A nanobody against pyrimidine/purine nucleoside phosphorylase

A phenylalanine on one of the target's strands, grouped with other aromatic and aliphatic side chains, marks the site where this nanobody's CDR3 loop meets pyrimidine/purine nucleoside phosphorylase from Synergistota. All structures and effects described here come from computation, not from experiment.

Target sequence: MNVIKNVDIAVNANVYNDGKVTSRTFWTKEGMKKTIGILLPGRYSFSTDGEEKVEITSGFIEVKIHPSCSWVRYGEGEFYVLPASTSFELQCKEIVEYVCSYSNN

Starting nanobody: DVQLVESGGGLVQAGGSLRLSCAASGFTFSDWYMYWGRQAPGKGREWVSGIGLDGSRTAYASSVKGRFTISRDNAKNTLYLQMNNLKPEDTALYYCARDGKPPLDFDNSYYWGQGTQVTVSS

In silico complex, binder last:
């Protein structure tokens, strides 16, 4: 079981799509911002401001990053990178859990 | 009515120092991580530094680590950035930020100030 130790954690969750996508912001002991979250089965559209790295910790997700037309599948232990100022779609047939890191500018 | 007002910018020669301040109001300052960012002409915004609630957790962009120091005074609701050994590439509009209510998990949503200009001459 993976444990992230010694964090500050936001009391309130981030909630999207009527609760079907949720996460919680936390900061590592080094001061780096991350989120940890859950997607329920479904298809979702999001966008980024800055670059983000998403590591899948449970389940399988398919990701389509515009302007590509191709879905790419990621499972446990795999990651994908979302460029800044980018639109993307997610789909999953099962509950997916993830940790998102915010690379900087 | 979150308000962040930066000050302390100006013109300085390379190798010089400046101290920026950010006065915060409209929220409980000590409950929030705070950040400095900057925007150089013709470039996107760049995260510079961040600081946790009591000041014990700090992080810096690699381009400024060792030269810049972030700090906060929770009694005065003020965030600071001490900038030493300034370089021409540090020329930018500097602004402080607080986390916003994010509209999307995959996006950094912030409240920002209007910024204070720092210009480093060679």
């Amino acid at each position: 079981m993976n444990v992230i130790k010694n964090v500050d954690i936001a009391v309130n969750a981030n909630v999207y799509n009527d609760g079907k996508v949720t996460s919680r912001t936390f900061w590592t002991k080094e001061g780096m911002k991350k989120t940890i979250g859950i997607l329920l089965p479904g298809r979702y559209s999001f966008s980024t401001d800055g670059e983000e790295k998403v590591e899948i910790t449970s389940g399988f997700i398919e990701v389509k990053i515009h302007p590509s037309c191709s879905w790419v599948r990621y499972g446990e232990g795999e990651f994908y990178v979302l460029p800044a100022s980018t639109s993307f779609e997610l789909q999953c047939k099962e509950i997916v859990e993830y940790v998102c890191s915010y690379s900087n500018n | 009515d979150v308000q962040l007002v930066e000050s302390g910018g100006g013109l300085v020669q390379a190798g010089g120092s400046l101290r920026l301040s950010c006065a915060a109001s409209g929220f409980t300052f000590s409950d929030w991580y705070m950040y400095w960012g900057r925007q150089a002409p013709g470039k996107g915004r760049e995260w510079v530094s961040g600081i946790g609630l009591d000041g014990s957790r700090t992080a810096y962009a690699s381009s400024v680590k060792g030269r810049f120091t972030i700090s906060r005074d929770n009694a005065k609701n003020t965030l600071y950035l001490q900038m030493n050994n300034l370089k021409p590439e540090d020329t930018a509009l500097y602004y402080c930020a607080r986390d916003g209510k994010p509209p999307l998990d995959f996006d950094n949503s912030y409240y920002w100030g209007q910024g204070t200009q720092v210009t480093v001459s060679s």

Numbering is sequential along each chain and follows no antibody scheme. Each mutant is made from and compared with the template, the best design up to that point.

The predicted interaction with the target is essentially unaffected by Leu104Val, in CDR3. Leucine lies against target Tyr16 and Phe46 and hydrogen-bonds to Tyr16 through its backbone, whereas valine only grazes them. New contacts from binder Asp105 and Phe106 may make up the difference. The template keeps leucine.

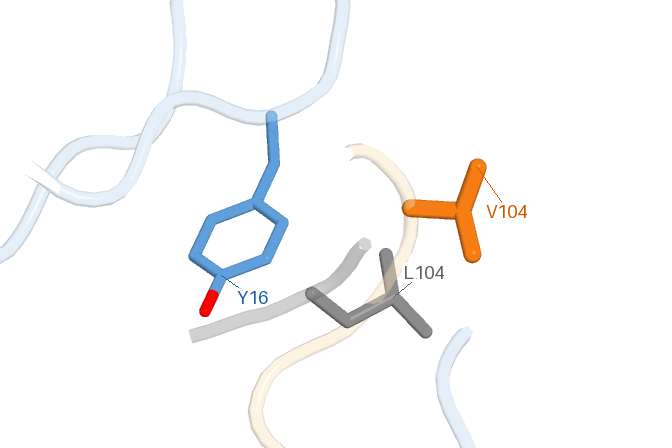
Leu104Val beside target Tyr16, with the old binder laid onto the new pose, the old side chain gray, the new one orange and the target blue. Only one of the repeated predictions is pictured each time, with dashes for its possible hydrogen bonds; a bond that most other predictions lack is treated as absent in the text.

With Leu104Asn in place, the target is predicted to be engaged better than by the template. Asparagine keeps the contact with target Phe46 but gives up Tyr16, while binder Trp47 gains a hydrogen bond to the backbone of target Asn105. This exchange does not clearly explain the gain. The mutant becomes the template.

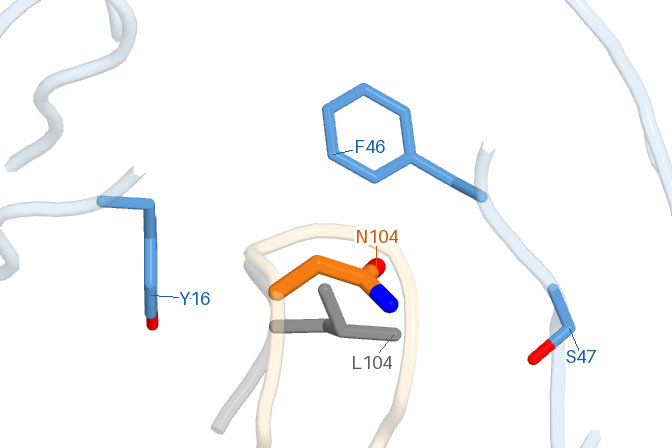
Leu104Asn with target Tyr16, Phe46 and Ser47.

Carrying Phe106Asp in CDR3, the binder forms a weaker modelled interaction than the template does. The phenylalanine sits among target Phe46, Val54, Phe88, Leu90, Tyr98 and Cys100. Aspartate loses these contacts and only brushes target Tyr16 as the pose shifts, probably because a charge is costly to bury in so hydrophobic a pocket.

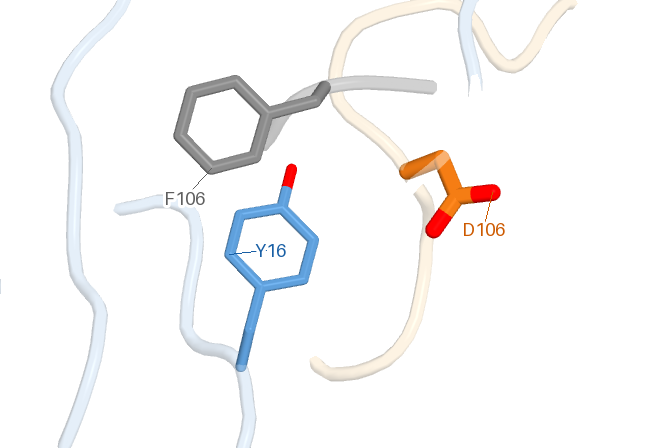
Phe106Asp near target Tyr16, with the old binder laid onto the new pose.

The Phe106Tyr mutant is expected to bind less tightly than the template. Its ring stays in the pocket and reaches target Leu82, but no longer contacts Tyr98 or Cys100. The added hydroxyl may be too bulky or too polar for this space.

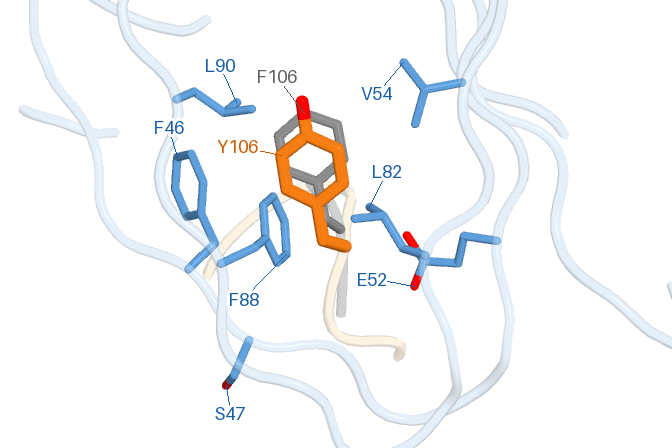
Phe106Tyr among target Phe46, Val54, Leu82, Phe88 and Leu90.

Per the model, Ala59Arg in CDR2 probably lowers affinity. Alanine rests on target Gly31. Arginine also reaches Glu30 and Met32, but binder Arg57 stops packing against target Asp8, suggesting that a second long, positive side chain disturbs its neighbour.

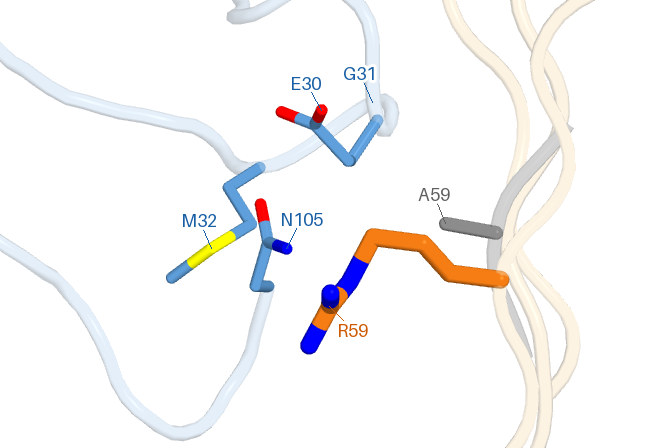
Ala59Arg with target Glu30, Gly31 and Met32.

With Phe106Gly, the computed interaction suffers. Glycine has no side chain to fill the hydrophobic pocket, and the binder shifts. Its backbone and binder Asp107 form new hydrogen bonds to target Tyr16, which apparently cannot replace the buried ring.

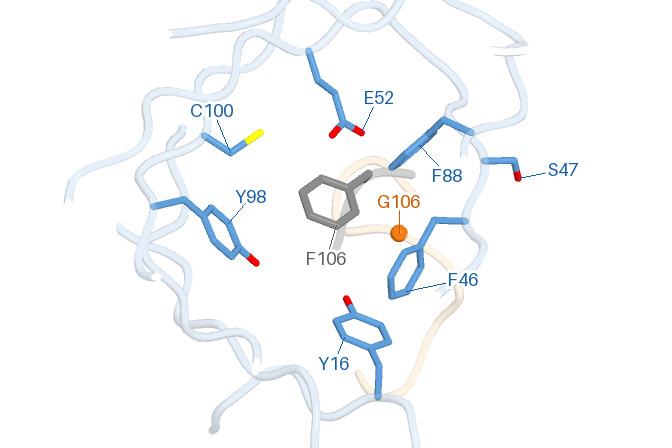
Phe106Gly with target Tyr16, Phe46, Phe88 and Tyr98.

With Asn104Ile in place, predicted engagement is far worse than with the template. Asparagine lies against target Phe46, but the mutant cannot be placed reliably on the target, so there are no new contacts to explain the drop.

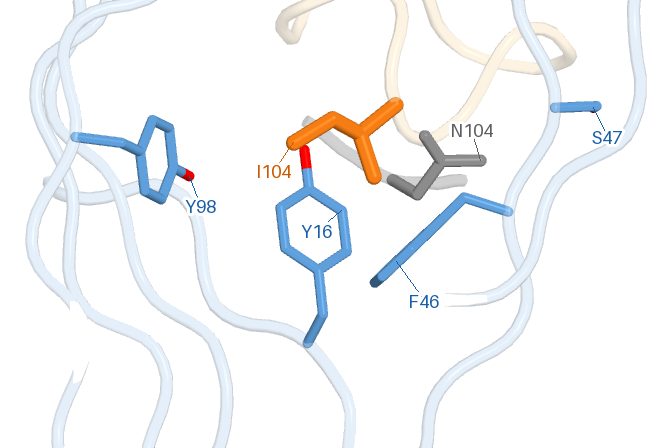
Asn104Ile with target Tyr16, Phe46, Ser47 and Tyr98.

Carrying Tyr33Leu in CDR1, the binder forms a far weaker predicted interaction. Tyrosine hydrogen-bonds to target Asp8 and lies against both Asp8 and Trp27. Leucine offers neither the hydroxyl nor the flat ring, which may be why no dependable pose emerges.

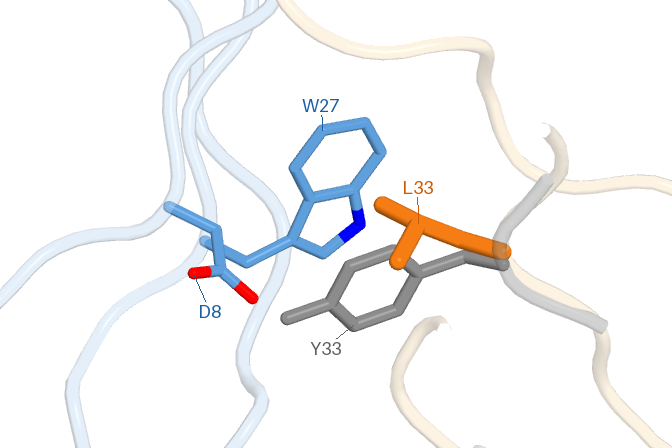
Tyr33Leu, laid onto the earlier pose, with target Asp8 and Trp27.

The Arg57Leu mutant, altered in CDR2, is expected to bind far less tightly than the template. Arginine forms a salt bridge with target Asp8 and hydrogen-bonds to the backbone of Asn6, Trp27 and Thr28. A leucine side chain can supply none of this polar network, and the binder's placement becomes uncertain.

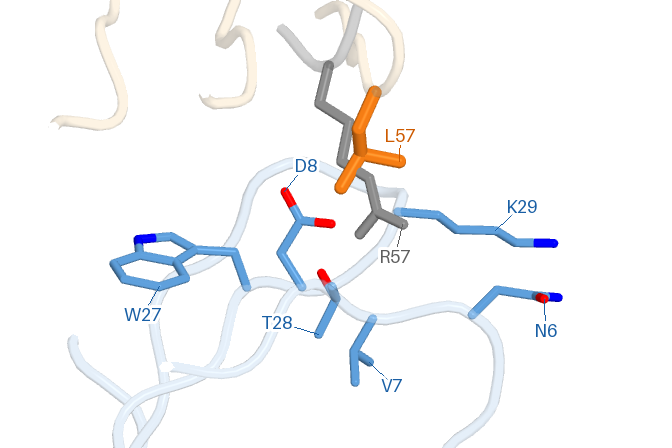
Arg57Leu with target Asn6, Asp8, Trp27 and Thr28.

Per the model, Asp105Pro in CDR3 probably boosts affinity. Aspartate hydrogen-bonds to target Ser23, Thr35 and Tyr98. Proline gives up those bonds and nestles against Tyr16, Val21 and Phe46. Binder Pro102 and Asn104 gain backbone hydrogen bonds to target Tyr16, and the same asparagine bonds to the backbone of target Ser47. A rigid, nonpolar ring plausibly suits this surface and steadies the loop. The edit joins Leu104Asn in the template.

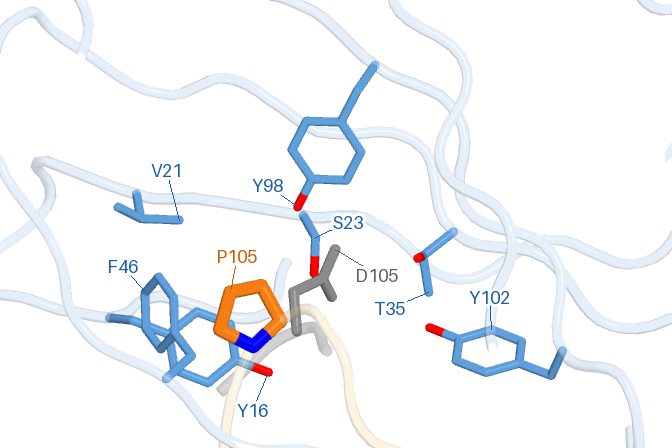
Asp105Pro with target Tyr16, Val21, Ser23, Thr35, Phe46 and Tyr98.

The predicted interaction between the target and the Tyr33Val mutant suffers greatly, and no trustworthy pose is found. Like leucine, valine presumably cannot reproduce the tyrosine's hydrogen bond to target Asp8 or its broad contact with Trp27.

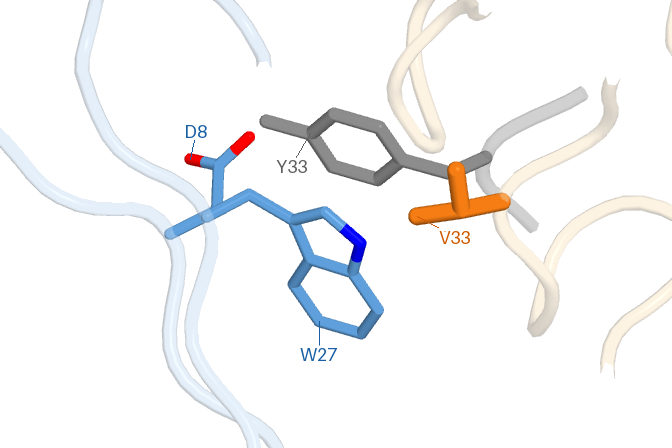
Tyr33Val with target Asp8 and Trp27.

With Tyr110Lys in CDR3, the target is engaged better in the model than it is by the template. Tyrosine hydrogen-bonds to target Lys33 and the backbone of target Asn105. Lysine keeps the latter bond but brings a like charge near Lys33, so its own contacts do not explain the gain. The benefit may arise elsewhere: binder Trp47 now touches target Met32, and the backbone of binder Asn108 bonds to target Asp49, although the backbone bonds to target Tyr16 are lost. This mutant becomes the template.

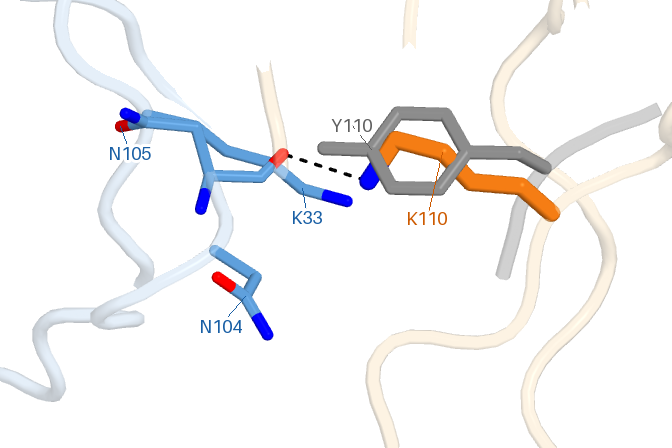
Tyr110Lys with target Lys33, Asn104 and Asn105.

Carrying Asn104Val, the binder forms a far weaker computed interaction and has no reliable pose. In this template the asparagine touches target Phe46 and hydrogen-bonds to the backbone of Ser47, a bond that valine's side chain cannot make. Since valine matches leucine in the starting design, its cost seems to depend on what it replaces and on the surrounding loop.

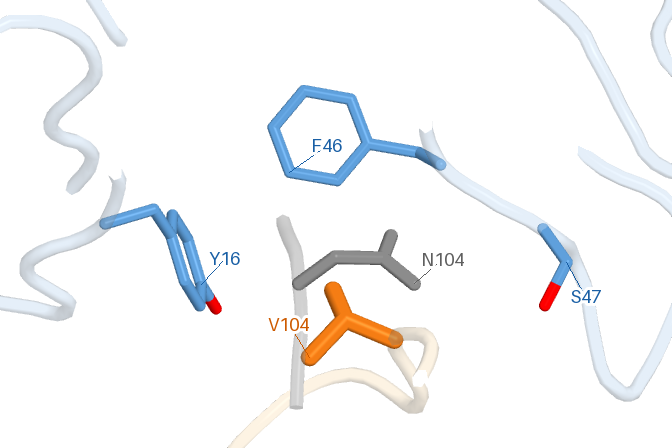
Asn104Val with target Tyr16, Phe46 and Ser47.

The Pro105Tyr mutant is expected to bind far less tightly than the template. Proline fits against target Tyr16, Val21 and Phe46, whereas the mutant cannot be positioned with confidence. Tyrosine may be too large here, or may let the loop change shape.

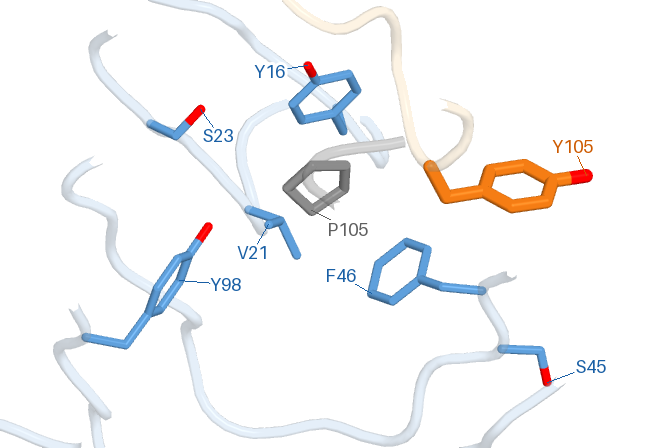
Pro105Tyr, laid onto the earlier pose, with target Tyr16, Val21, Phe46 and Tyr98.

Per the model, Asp99Asn in CDR3 probably lowers affinity sharply. Aspartate forms a salt bridge with target Lys33. Asparagine is nearly the same size but neutral, and it yields no convincing pose, which points to the charge as the important feature.

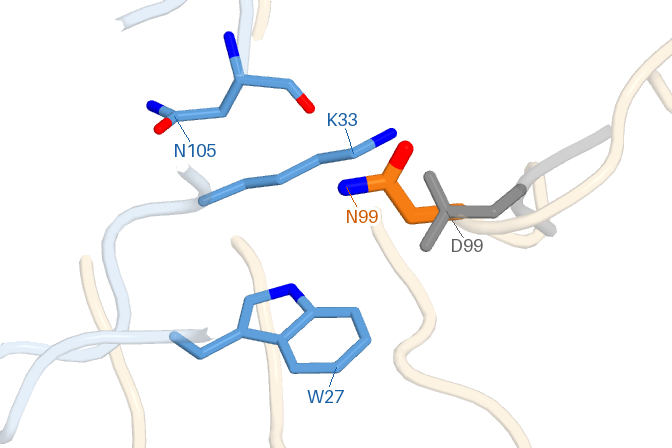
Asp99Asn, laid onto the earlier pose, with target Trp27, Lys33 and Asn105.

With Asp107Glu in CDR3, the predicted interaction is about unchanged. Aspartate sits close to the like charge of target Asp49. The longer glutamate hydrogen-bonds to target Ser47 and rests against Ser47 and Thr48, but these seemingly better contacts bring no clear benefit. The template keeps aspartate.

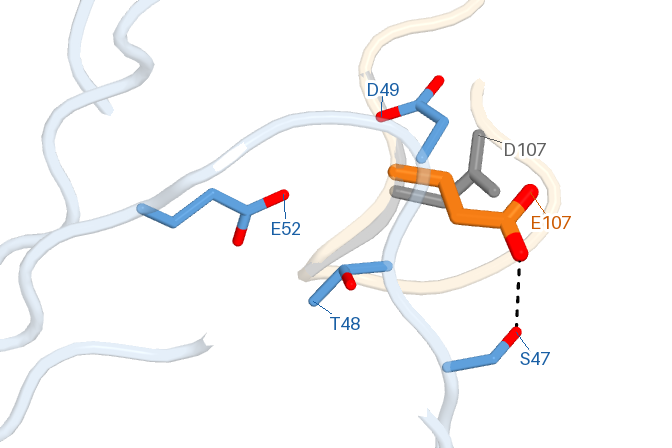
Asp107Glu with target Ser47, Thr48, Asp49 and Glu52.

The best design overall carries Leu104Asn, Asp105Pro and Tyr110Lys. It is predicted to bind far better than the starting nanobody, and its interface is modelled with confidence.

Final nanobody: DVQLVESGGGLVQAGGSLRLSCAASGFTFSDWYMYWGRQAPGKGREWVSGIGLDGSRTAYASSVKGRFTISRDNAKNTLYLQMNNLKPEDTALYYCARDGKPPNPFDNSKYWGQGTQVTVSS

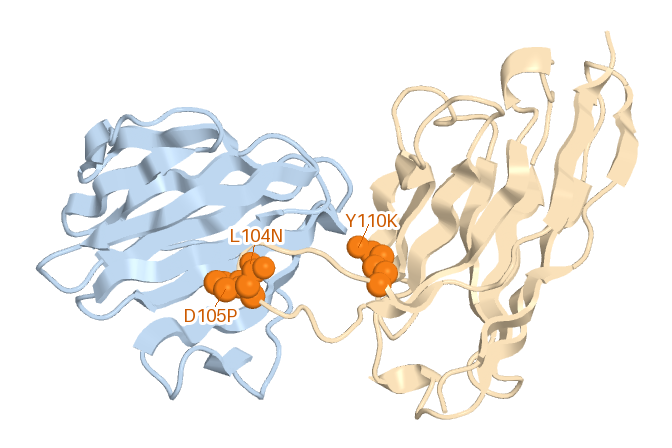
The whole final complex, with the target pale blue, the binder pale orange and the side chains that differ from the start as orange spheres.

The predictions favor a binder that combines a hydrophobic anchor with specific polar contacts. The anchor is binder Phe106, in the pocket lined by target Phe46, Val54, Phe88 and Leu90, where aspartate, glycine and even tyrosine do worse. The polar contacts come from binder Tyr33 and Arg57, around target Asp8 and Trp27, and from the negative charge of binder Asp99 opposite target Lys33. Aliphatic replacements at 33 or 57, or a neutral amide at 99, carry large predicted penalties.

Beside the anchor, the predictions favor asparagine at binder position 104 over leucine, valine or isoleucine, and compact proline at 105 over aspartate or bulky tyrosine. They prefer small alanine to arginine at 59 and, for less clear reasons, lysine to tyrosine at 110, while position 107 accepts either acidic side chain.